Changes to a nanobody against 50S ribosomal protein L30

The target is 50S ribosomal protein L30 from Candidatus Woesearchaeota.

Target sequence: MADGEDQIAEIKKNLKEDKIVIGTKEVMRELQKGGLSKIFFASNPSAKTEGDISSYARVIGCPTEKLAIPNDELGTVCKKQFFISVVGIKK

Starting nanobody, numbered sequentially along the chain: EVQLVESGGGVVQPGGSLRLSCVASRITDSLSIMAWYRQTPGNQRDWLATINSEGRTSYADSVKGRFTVSRDNAKNTVYLQMNSLRPEDTALYYCRDDDYDYWGQGTLVTVSS

Computed backbone of the complex, before any changes:
């Protein structure tokens, strides 16, 4: 068992259920509404993205985790040709 | 707030080349994920290429092998080298910051004989 595989499996499950929010702007919007249960960062988000979201997530009490995969691989996990630095899981 | 300005568009003949530039201003840190899109009248914007801060790239099948995205992080600039241009490449070309969904105003590329 690899913890990274559990994280990826969680993302894939929620993607299938249409509960994934993709990208800094959308994650911040949903986080501000209190609509997220968890946030995953790729291994290489920009400092601004990681800082902005982590600061607000701490205030709200939304857990954040950092994946071992970079934003190009996270894009592939989410079935996008573009790259993804952060996703959120909807409550 | 980030501003993106595209430049380098123009009129070229089929088979020609152009290099587009996208300069980001008013940023306090490096942009992570940058992309190029294009749009023809009456259509949605089509994704073309993406580049991250480490220089990894991805391309749409329609431009793979002809277009190359690159970046100069010290200048906060992203480039799109377009080779072997075809009339169907005629479009308004946009640069986008994928993290915060900032868009430039676009630069027009016309490929005509």
């Amino acid at each position: 068992m690899a913890d990274g595989e559990d994280q990826i499996a969680e993302i894939k499950k929620n993607l299938k259920e249409d509960k994934i929010v993709i990208g800094t702007k959308e994650v911040m919007r949903e986080l501000q509404k209190g609509g997220l249960s968890k946030i995953f960062f790729a291994s290489n988000p920009s400092a601004k993205t990681e800082g902005d979201i982590s600061s607000y997530a701490r205030v709200i009490g939304c857990p954040t985790e950092k994946l071992a995969i970079p934003n190009d691989e996270l894009g592939t996990v989410c079935k996008k040709q573009f790259f993804i630095s952060v996703v959120g899981i909807k409550k | 707030e980030v501003q993106l300005v595209e430049s380098g568009g123009g009129v070229v003949q089929p088979g020609g080349s152009l290099r587009l530039s996208c300069v980001a201003s008013r940023i306090t840190d490096s942009l992570s994920i940058m992309a190029w899109y294009r749009q023809t009248p009456g259509n949605q914007r089509d994704w073309l290429a993406t580049i991250n801060s480490e220089g990894r790239t991805s391309y749409a099948d329609s431009v793979k092998g002809r277009f190359t995205v690159s970046r100069d992080n010290a200048k906060n600039t992203v480039y799109l080298q377009m080779n072997s241009l075809r009339p169907e490449d005629t479009a308004l070309y946009y640069c986008r910051d994928d993290d915060y969904d900032y868009w430039g105003q676009g630069t027009l590329v016309t490929v005509s004989s």

All structures and outcomes here are computed predictions, and none has been checked by experiment.

1. The first trial makes S32->D in the binder's CDR1, where the serine packs against target S46 and hydrogen-bonds to N71. Predicted binding is essentially unchanged, and the starting design remains the incumbent. The aspartate bonds to target S85 instead, while binder W47 and Y59 pick up target F82 and Q81, respectively. The gains and losses appear to cancel.

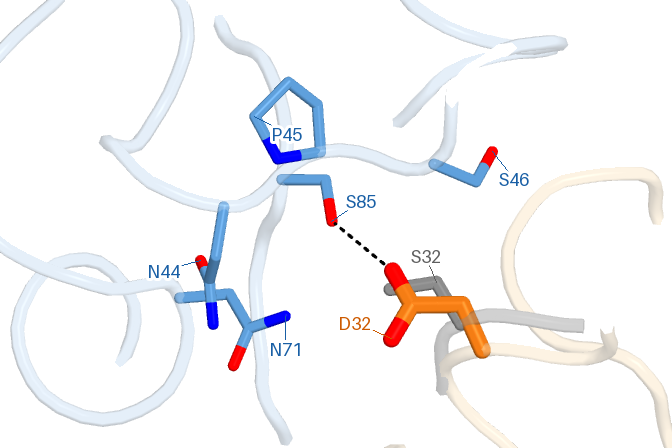
S32->D near target N44, P45, S46, N71 and S85, with the old side chain in gray, the new one in orange and target residues in blue. These views use one predicted model apiece and draw its polar contacts as dashes; a bond that most other predictions lack is treated as absent in the text.

2. S30->K changes a CDR1 serine that only grazes target S46. The predicted effect is negligible, so the incumbent stays. Lysine makes no closer approach, and its added length and charge seem to find no partner.

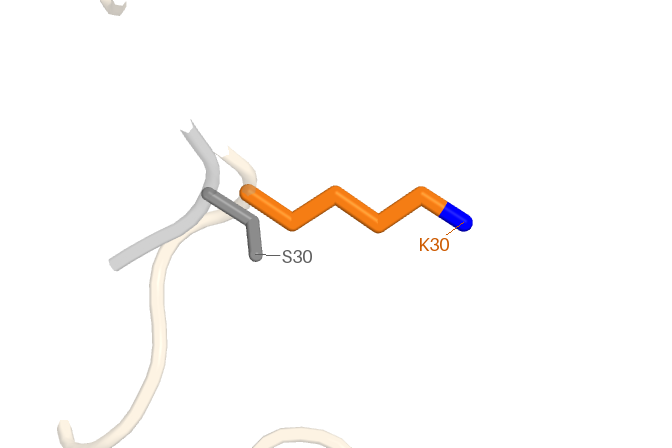
S30->K, with no target residue near enough to be drawn.

3. D29->E lengthens a CDR1 acid that lightly brushes target A47 and K48. Predicted binding holds steady, and the change is set aside. Glutamate packs against K48, and the W47 and Y59 contacts of trial 1 reappear, but binder S32 leaves target S46. Either acid seems acceptable beside this lysine.

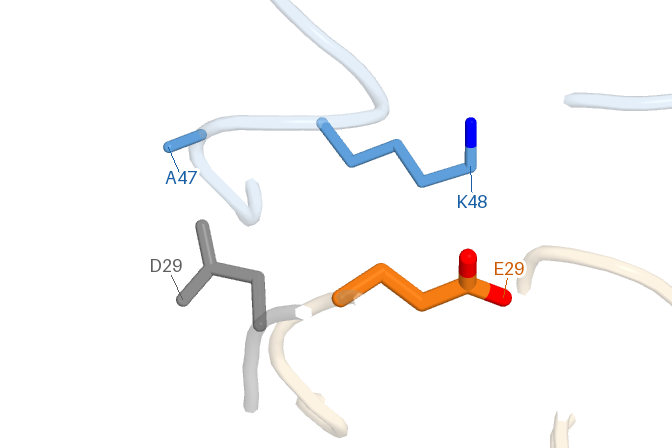
D29->E beside target A47 and K48.

4. D101->G removes a CDR3 side chain that forms a salt bridge with target K25. This is predicted to boost binding greatly, and the variant becomes the incumbent. Glycine bonds to K25 through its backbone, and binder D99 gains a hydrogen bond to the backbone of target S46. The W47 and Y59 contacts also form, though they brought no net benefit earlier. Glycine's flexibility may let CDR3 settle in a way that outweighs the salt bridge.

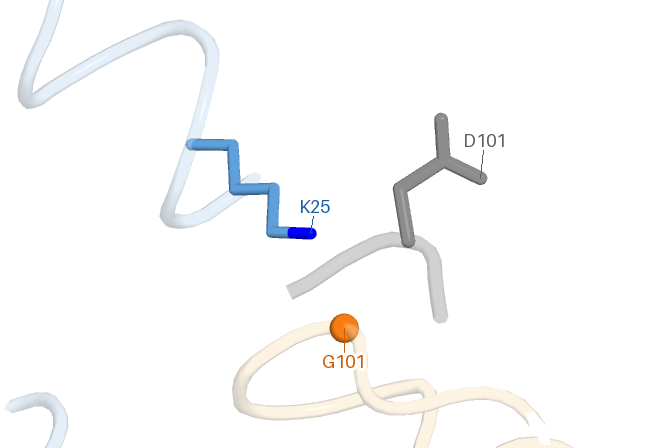
D101->G beside target K25.

5. In the incumbent, binder D29 packs against target A47 and hydrogen-bonds to its backbone. D29->L is predicted to diminish binding sharply and is dropped. Leucine finds no lasting contact, and binder D99 loses its bonds to target T49 and the S46 backbone. Unlike aspartate or glutamate, leucine has no side-chain oxygen or charge, which this polar spot probably needs.

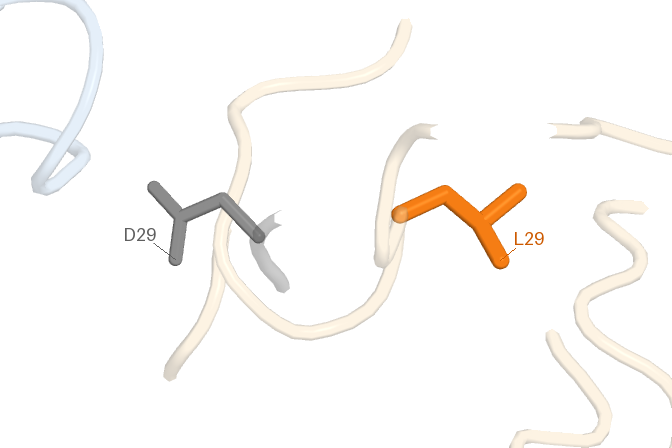
D29->L, with the old binder overlaid on the new pose and no target residue close enough to show.

6. Y100->R replaces a CDR3 tyrosine that lies against target T24, K48, T49 and D52 and hydrogen-bonds to D52. A large loss of binding is predicted, so tyrosine stays. Arginine only skims K48, and binder D99 releases the target's S46 backbone. Although arginine could in principle pair with D52, it lacks the ring that covers these helical residues and may be repelled by K48.

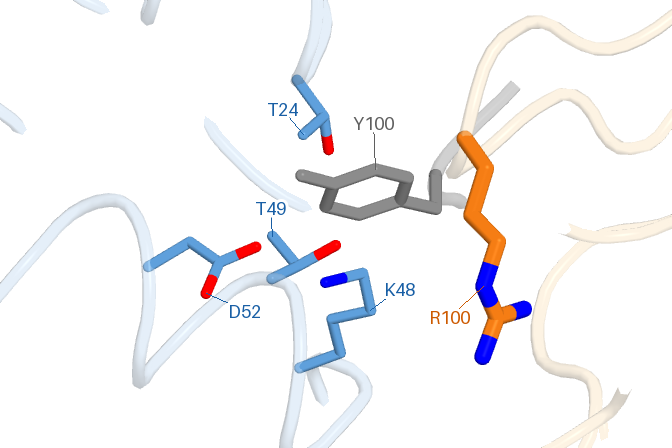
Y100->R among target T24, K48, T49 and D52.

7. This trial combines I33->L in CDR1 with Y102->V in CDR3. The isoleucine packs against target N71, F83 and I84, while the tyrosine just reaches K48. Together they are predicted to diminish binding greatly, and neither is kept. L33 retains F83 and I84, but V102 has no stable contact. Binder D99 loses its bonds to target S85 and the S46 backbone, and binder Y100 leaves T49. CDR3 seems to be unsettled, though neither change can be blamed individually.

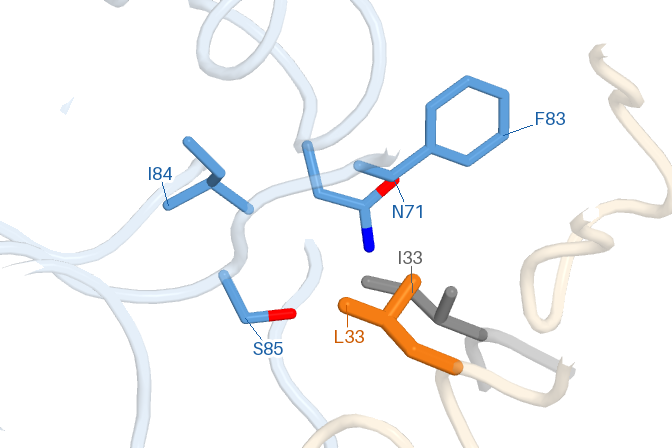
I33->L with target N71, F83, I84 and S85.

8. Binder S58, in CDR2, bonds to the backbone of target Q81 and packs against F83. With S58->R, predicted binding falls steeply, and the incumbent stands. Arginine keeps F83 and bonds to target T76 and the backbones of D72, K80 and Q81. However, binder W47, R56 and Y59 lose their contacts with target F82, F83 and Q81, respectively. The long side chain likely makes its bonds at the expense of its neighbors' fit.

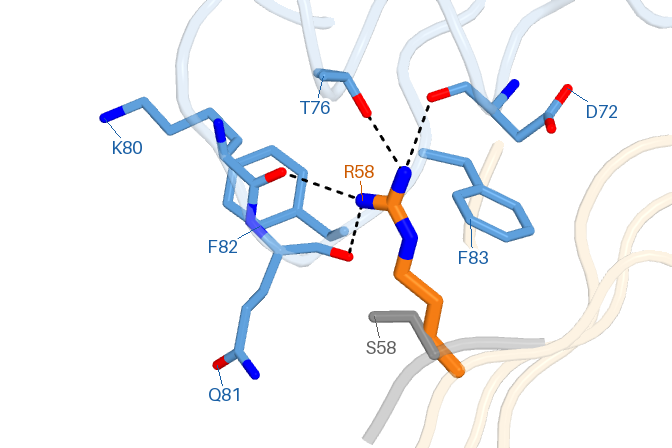
S58->R with target D72, T76, K80, Q81, F82 and F83.

9. S58->G strips away the same serine's side chain, which meets target Q81 and F83. This too is predicted to diminish binding severely and is discarded. The variant cannot be placed reliably on the target, so its contacts are unknown. Taken with trial 8, the result suggests a need for both small size and a hydrogen-bonding group.

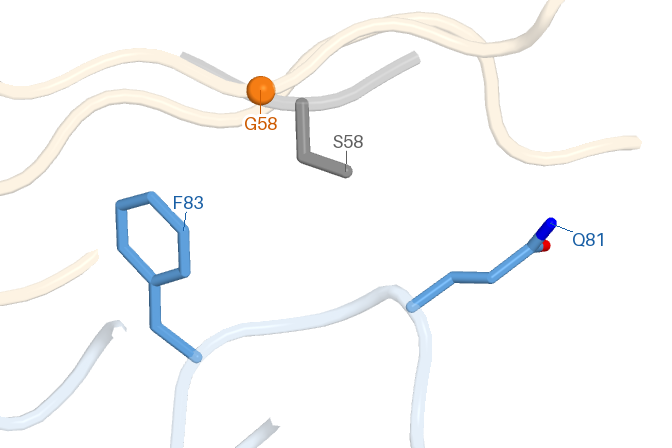
S58->G beside target Q81 and F83.

10. R56->K swaps a CDR2 arginine that packs against target D72 and F83 and forms a salt bridge with D72. The change is predicted to boost binding and enters the incumbent. Lysine preserves the salt bridge and the F83 contact. Elsewhere, binder D61 bonds to target Q81, and binder Y102 packs against K48. A slimmer cation may let the surrounding surface seat better while still satisfying D72.

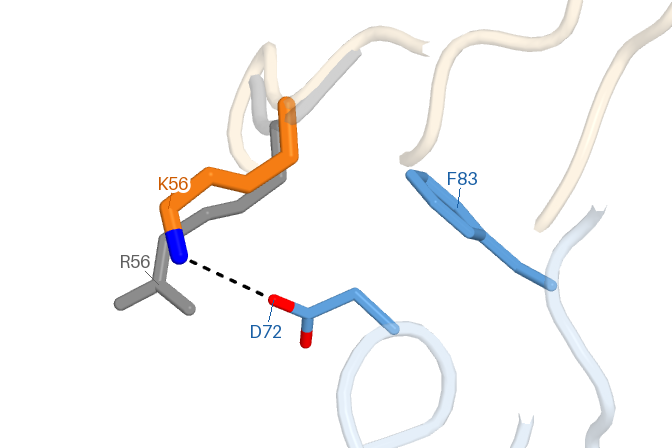
R56->K beside target D72 and F83.

11. D99->N neutralizes a CDR3 aspartate that hydrogen-bonds to target S46, T49 and S85 and, through its backbone, to T24. Predicted binding drops heavily, and the aspartate is retained. Asparagine keeps T24 and T49 but loses S46 and S85. Binder E54 gains target N44, while binder D29, D61 and Y100 each give up a contact. The target's clustered hydroxyls probably favor a carboxylate, whose oxygens both accept hydrogen bonds, over an amide.

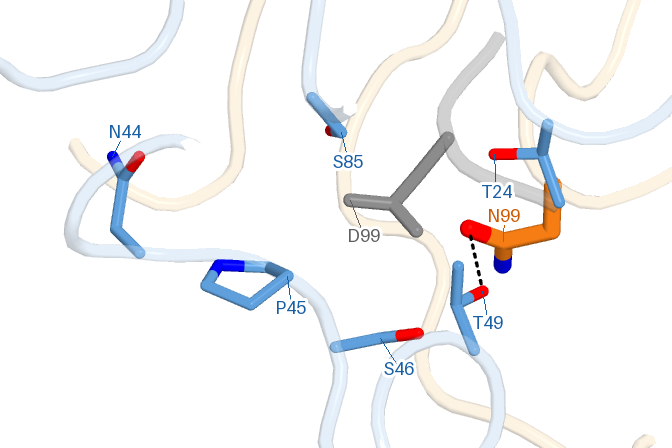
D99->N among target T24, N44, P45, S46, T49 and S85.

12. T57->S removes a methyl group from a CDR2 residue in only marginal contact with target F83. It is predicted to diminish binding substantially and is not kept. Serine is just as peripheral, but contacts shift elsewhere: binder D29 moves from target S46 and A47 to K48, and binder D99 loses the S46 backbone. The local contacts do not explain the loss, although threonine's branching may help shape CDR2.

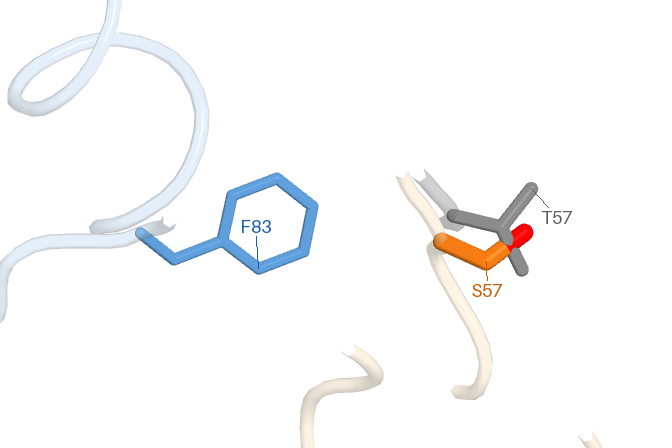
T57->S beside target F83.

13. S32->A and I33->L are made together in CDR1. The serine currently bonds to target N71 and the N44 backbone, and the isoleucine packs against N71, F83 and I84. The pair is predicted to boost binding, and both changes join the incumbent. A32 rests on target S46, and L33 keeps only F83. Binder D99 adds a backbone bond to target T49, while binder Y102 eases away from K48. CDR3 may sit better as a result, but the credit cannot be divided. Leucine is evidently tolerable here, which casts some suspicion on Y102->V in trial 7.

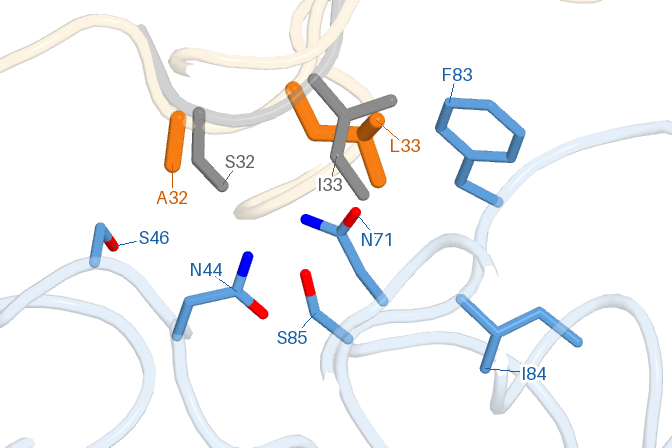
S32->A and I33->L with target N44, S46, N71, F83, I84 and S85.

14. R96->D reverses the charge of a CDR3 residue at the fringe of target K25 and E26. The variant is predicted to diminish binding strongly and is dropped. D96 makes no persistent contact. Binder D98 now bonds to target T49 and S85, while binder D99 loses T24 and the S46 backbone, and binder D29 loses the K48 backbone. Another acid in an already acidic loop may rearrange it.

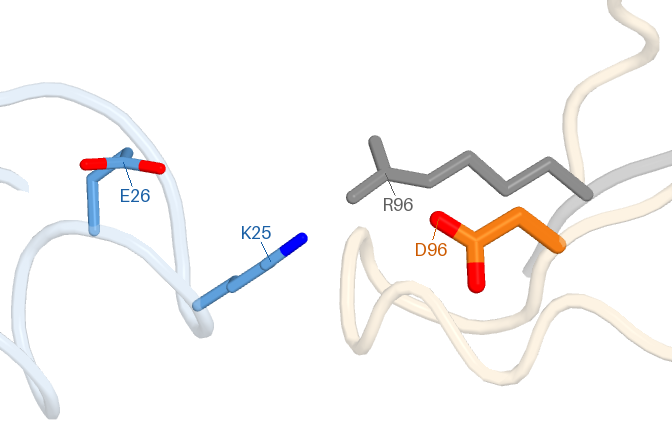
R96->D near target K25 and E26.

15. S58->M in CDR2 accompanies D99->N in CDR3. The serine contacts target Q81 and F83, and the aspartate engages T24, P45, S46, T49 and S85. Predicted binding is far weaker, and the incumbent is unchanged. No dependable binding pose emerges. D99->N was already costly alone, so methionine's own effect is unknown, beyond its failure to rescue the variant.

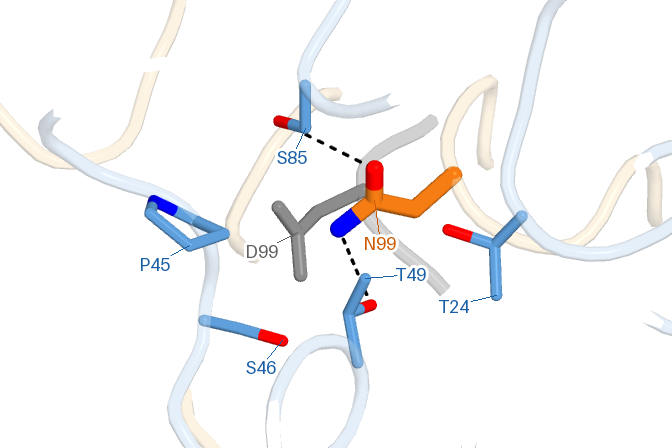
D99->N with target T24, P45, S46, T49 and S85.

16. D29->Y in CDR1 is paired with Y102->I in CDR3. The aspartate bonds to the backbones of target A47 and K48, and the tyrosine lightly touches K48. The combination is predicted to diminish binding greatly and is set aside. Y29 packs against K48 without those bonds, and I102 has no consistent contact. Binder D99 gains a backbone bond to target K25 but loses its bonds to S46. The result echoes trials 5 and 7, and either change could be responsible.

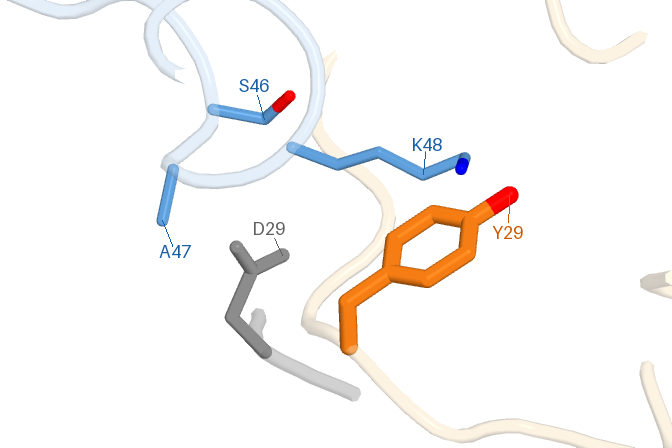
D29->Y beside target S46, A47 and K48.

17. E54->D shortens a CDR2 acid that, in the incumbent, scarcely meets target N44. Predicted binding stays level, so glutamate remains. Aspartate is similarly distant from N44, and side-chain length seems to matter little at this edge.

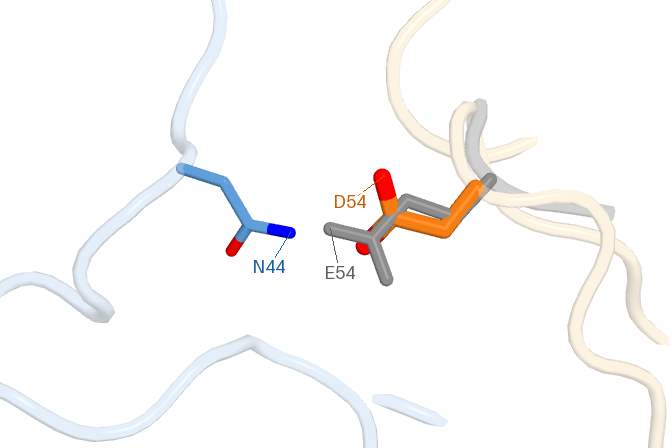
E54->D near target N44.

18. D29->N in CDR1 comes with T50->Y in CDR2. The aspartate bonds to the target's A47 and K48 backbones, and the threonine packs against F83. A steep decline in binding is predicted, and neither change is carried forward. The modelled pose is too uncertain to read. Lost charge near K48 and crowding at F83 are both plausible, and the trial cannot separate them.

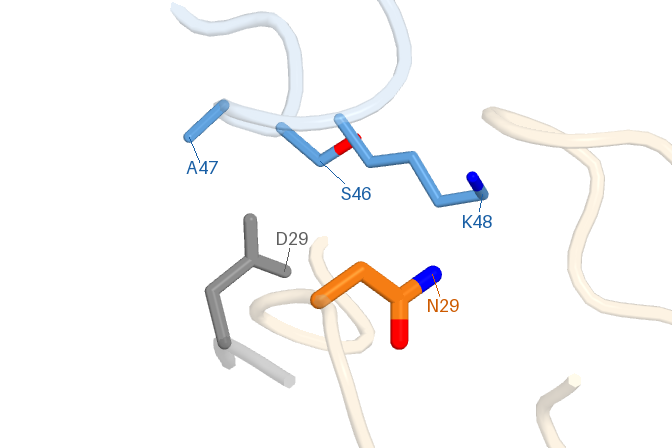
D29->N near target S46, A47 and K48, with the variant overlaid on the earlier design's pose.

19. T50->L alters only the binder threonine that lies against target F83. It is predicted to diminish binding severely, and threonine stays. Again no trustworthy pose is found. Leucine might seem a natural partner for phenylalanine, but like tyrosine it is larger than threonine, and there may be no room for it.

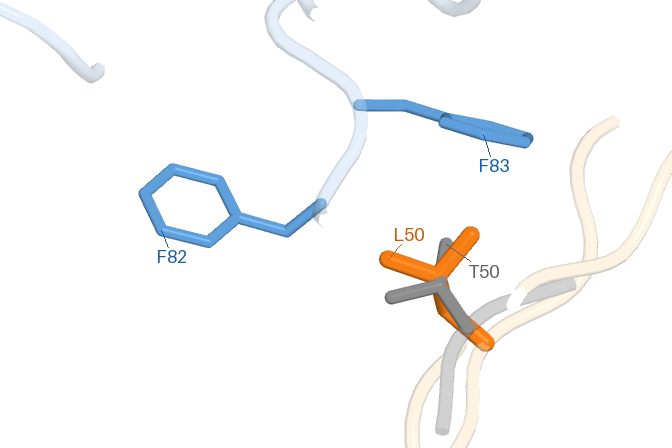
T50->L beside target F82 and F83.

The best design carries S32->A, I33->L, R56->K and D101->G. It has a confidently modelled interface and is predicted to bind far better than the starting nanobody.

Final sequence: EVQLVESGGGVVQPGGSLRLSCVASRITDSLALMAWYRQTPGNQRDWLATINSEGKTSYADSVKGRFTVSRDNAKNTVYLQMNSLRPEDTALYYCRDDDYGYWGQGTLVTVSS

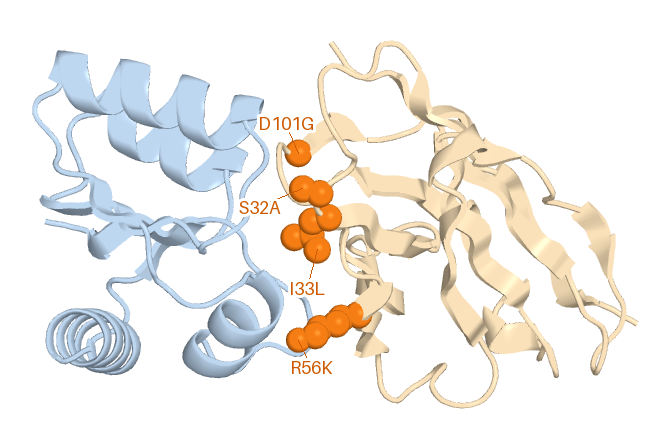
The whole final complex, with the target in pale blue, the binder in pale orange and the side chains that differ from the start as orange spheres.

The predictions favor a close fit around target F83, supplied by binder L33, T50, N52, K56 and S58. Position 50 appears to need a compact side chain, and position 58 a small hydroxyl-bearing one. Lysine at 56 is preferred over arginine opposite target D72. Binder W47, Y59 and D61 extend this patch to target Q81 and F82.

On the polar side of the site, the predictions favor aspartate at binder 99 to accept bonds from target S46, T49 and S85, tyrosine at 100 to cover the helices and reach target D52, and glycine at 101. An acid suits binder 29, beside target A47 and K48, and A32 is favored together with L33. Binder positions 30 and 54 tolerate the changes tried.

The predictions argue against added bulk at binder 50 or 58, glycine at 58, leucine at 29, and loss of the carboxylate at 99 or the ring at 100. Binder T57, R96 and possibly Y102 are also best preserved despite their slight contact with the target. Changes that break the bond from binder D99 to the target's S46 backbone consistently come with weaker predicted binding, even when they add contacts elsewhere.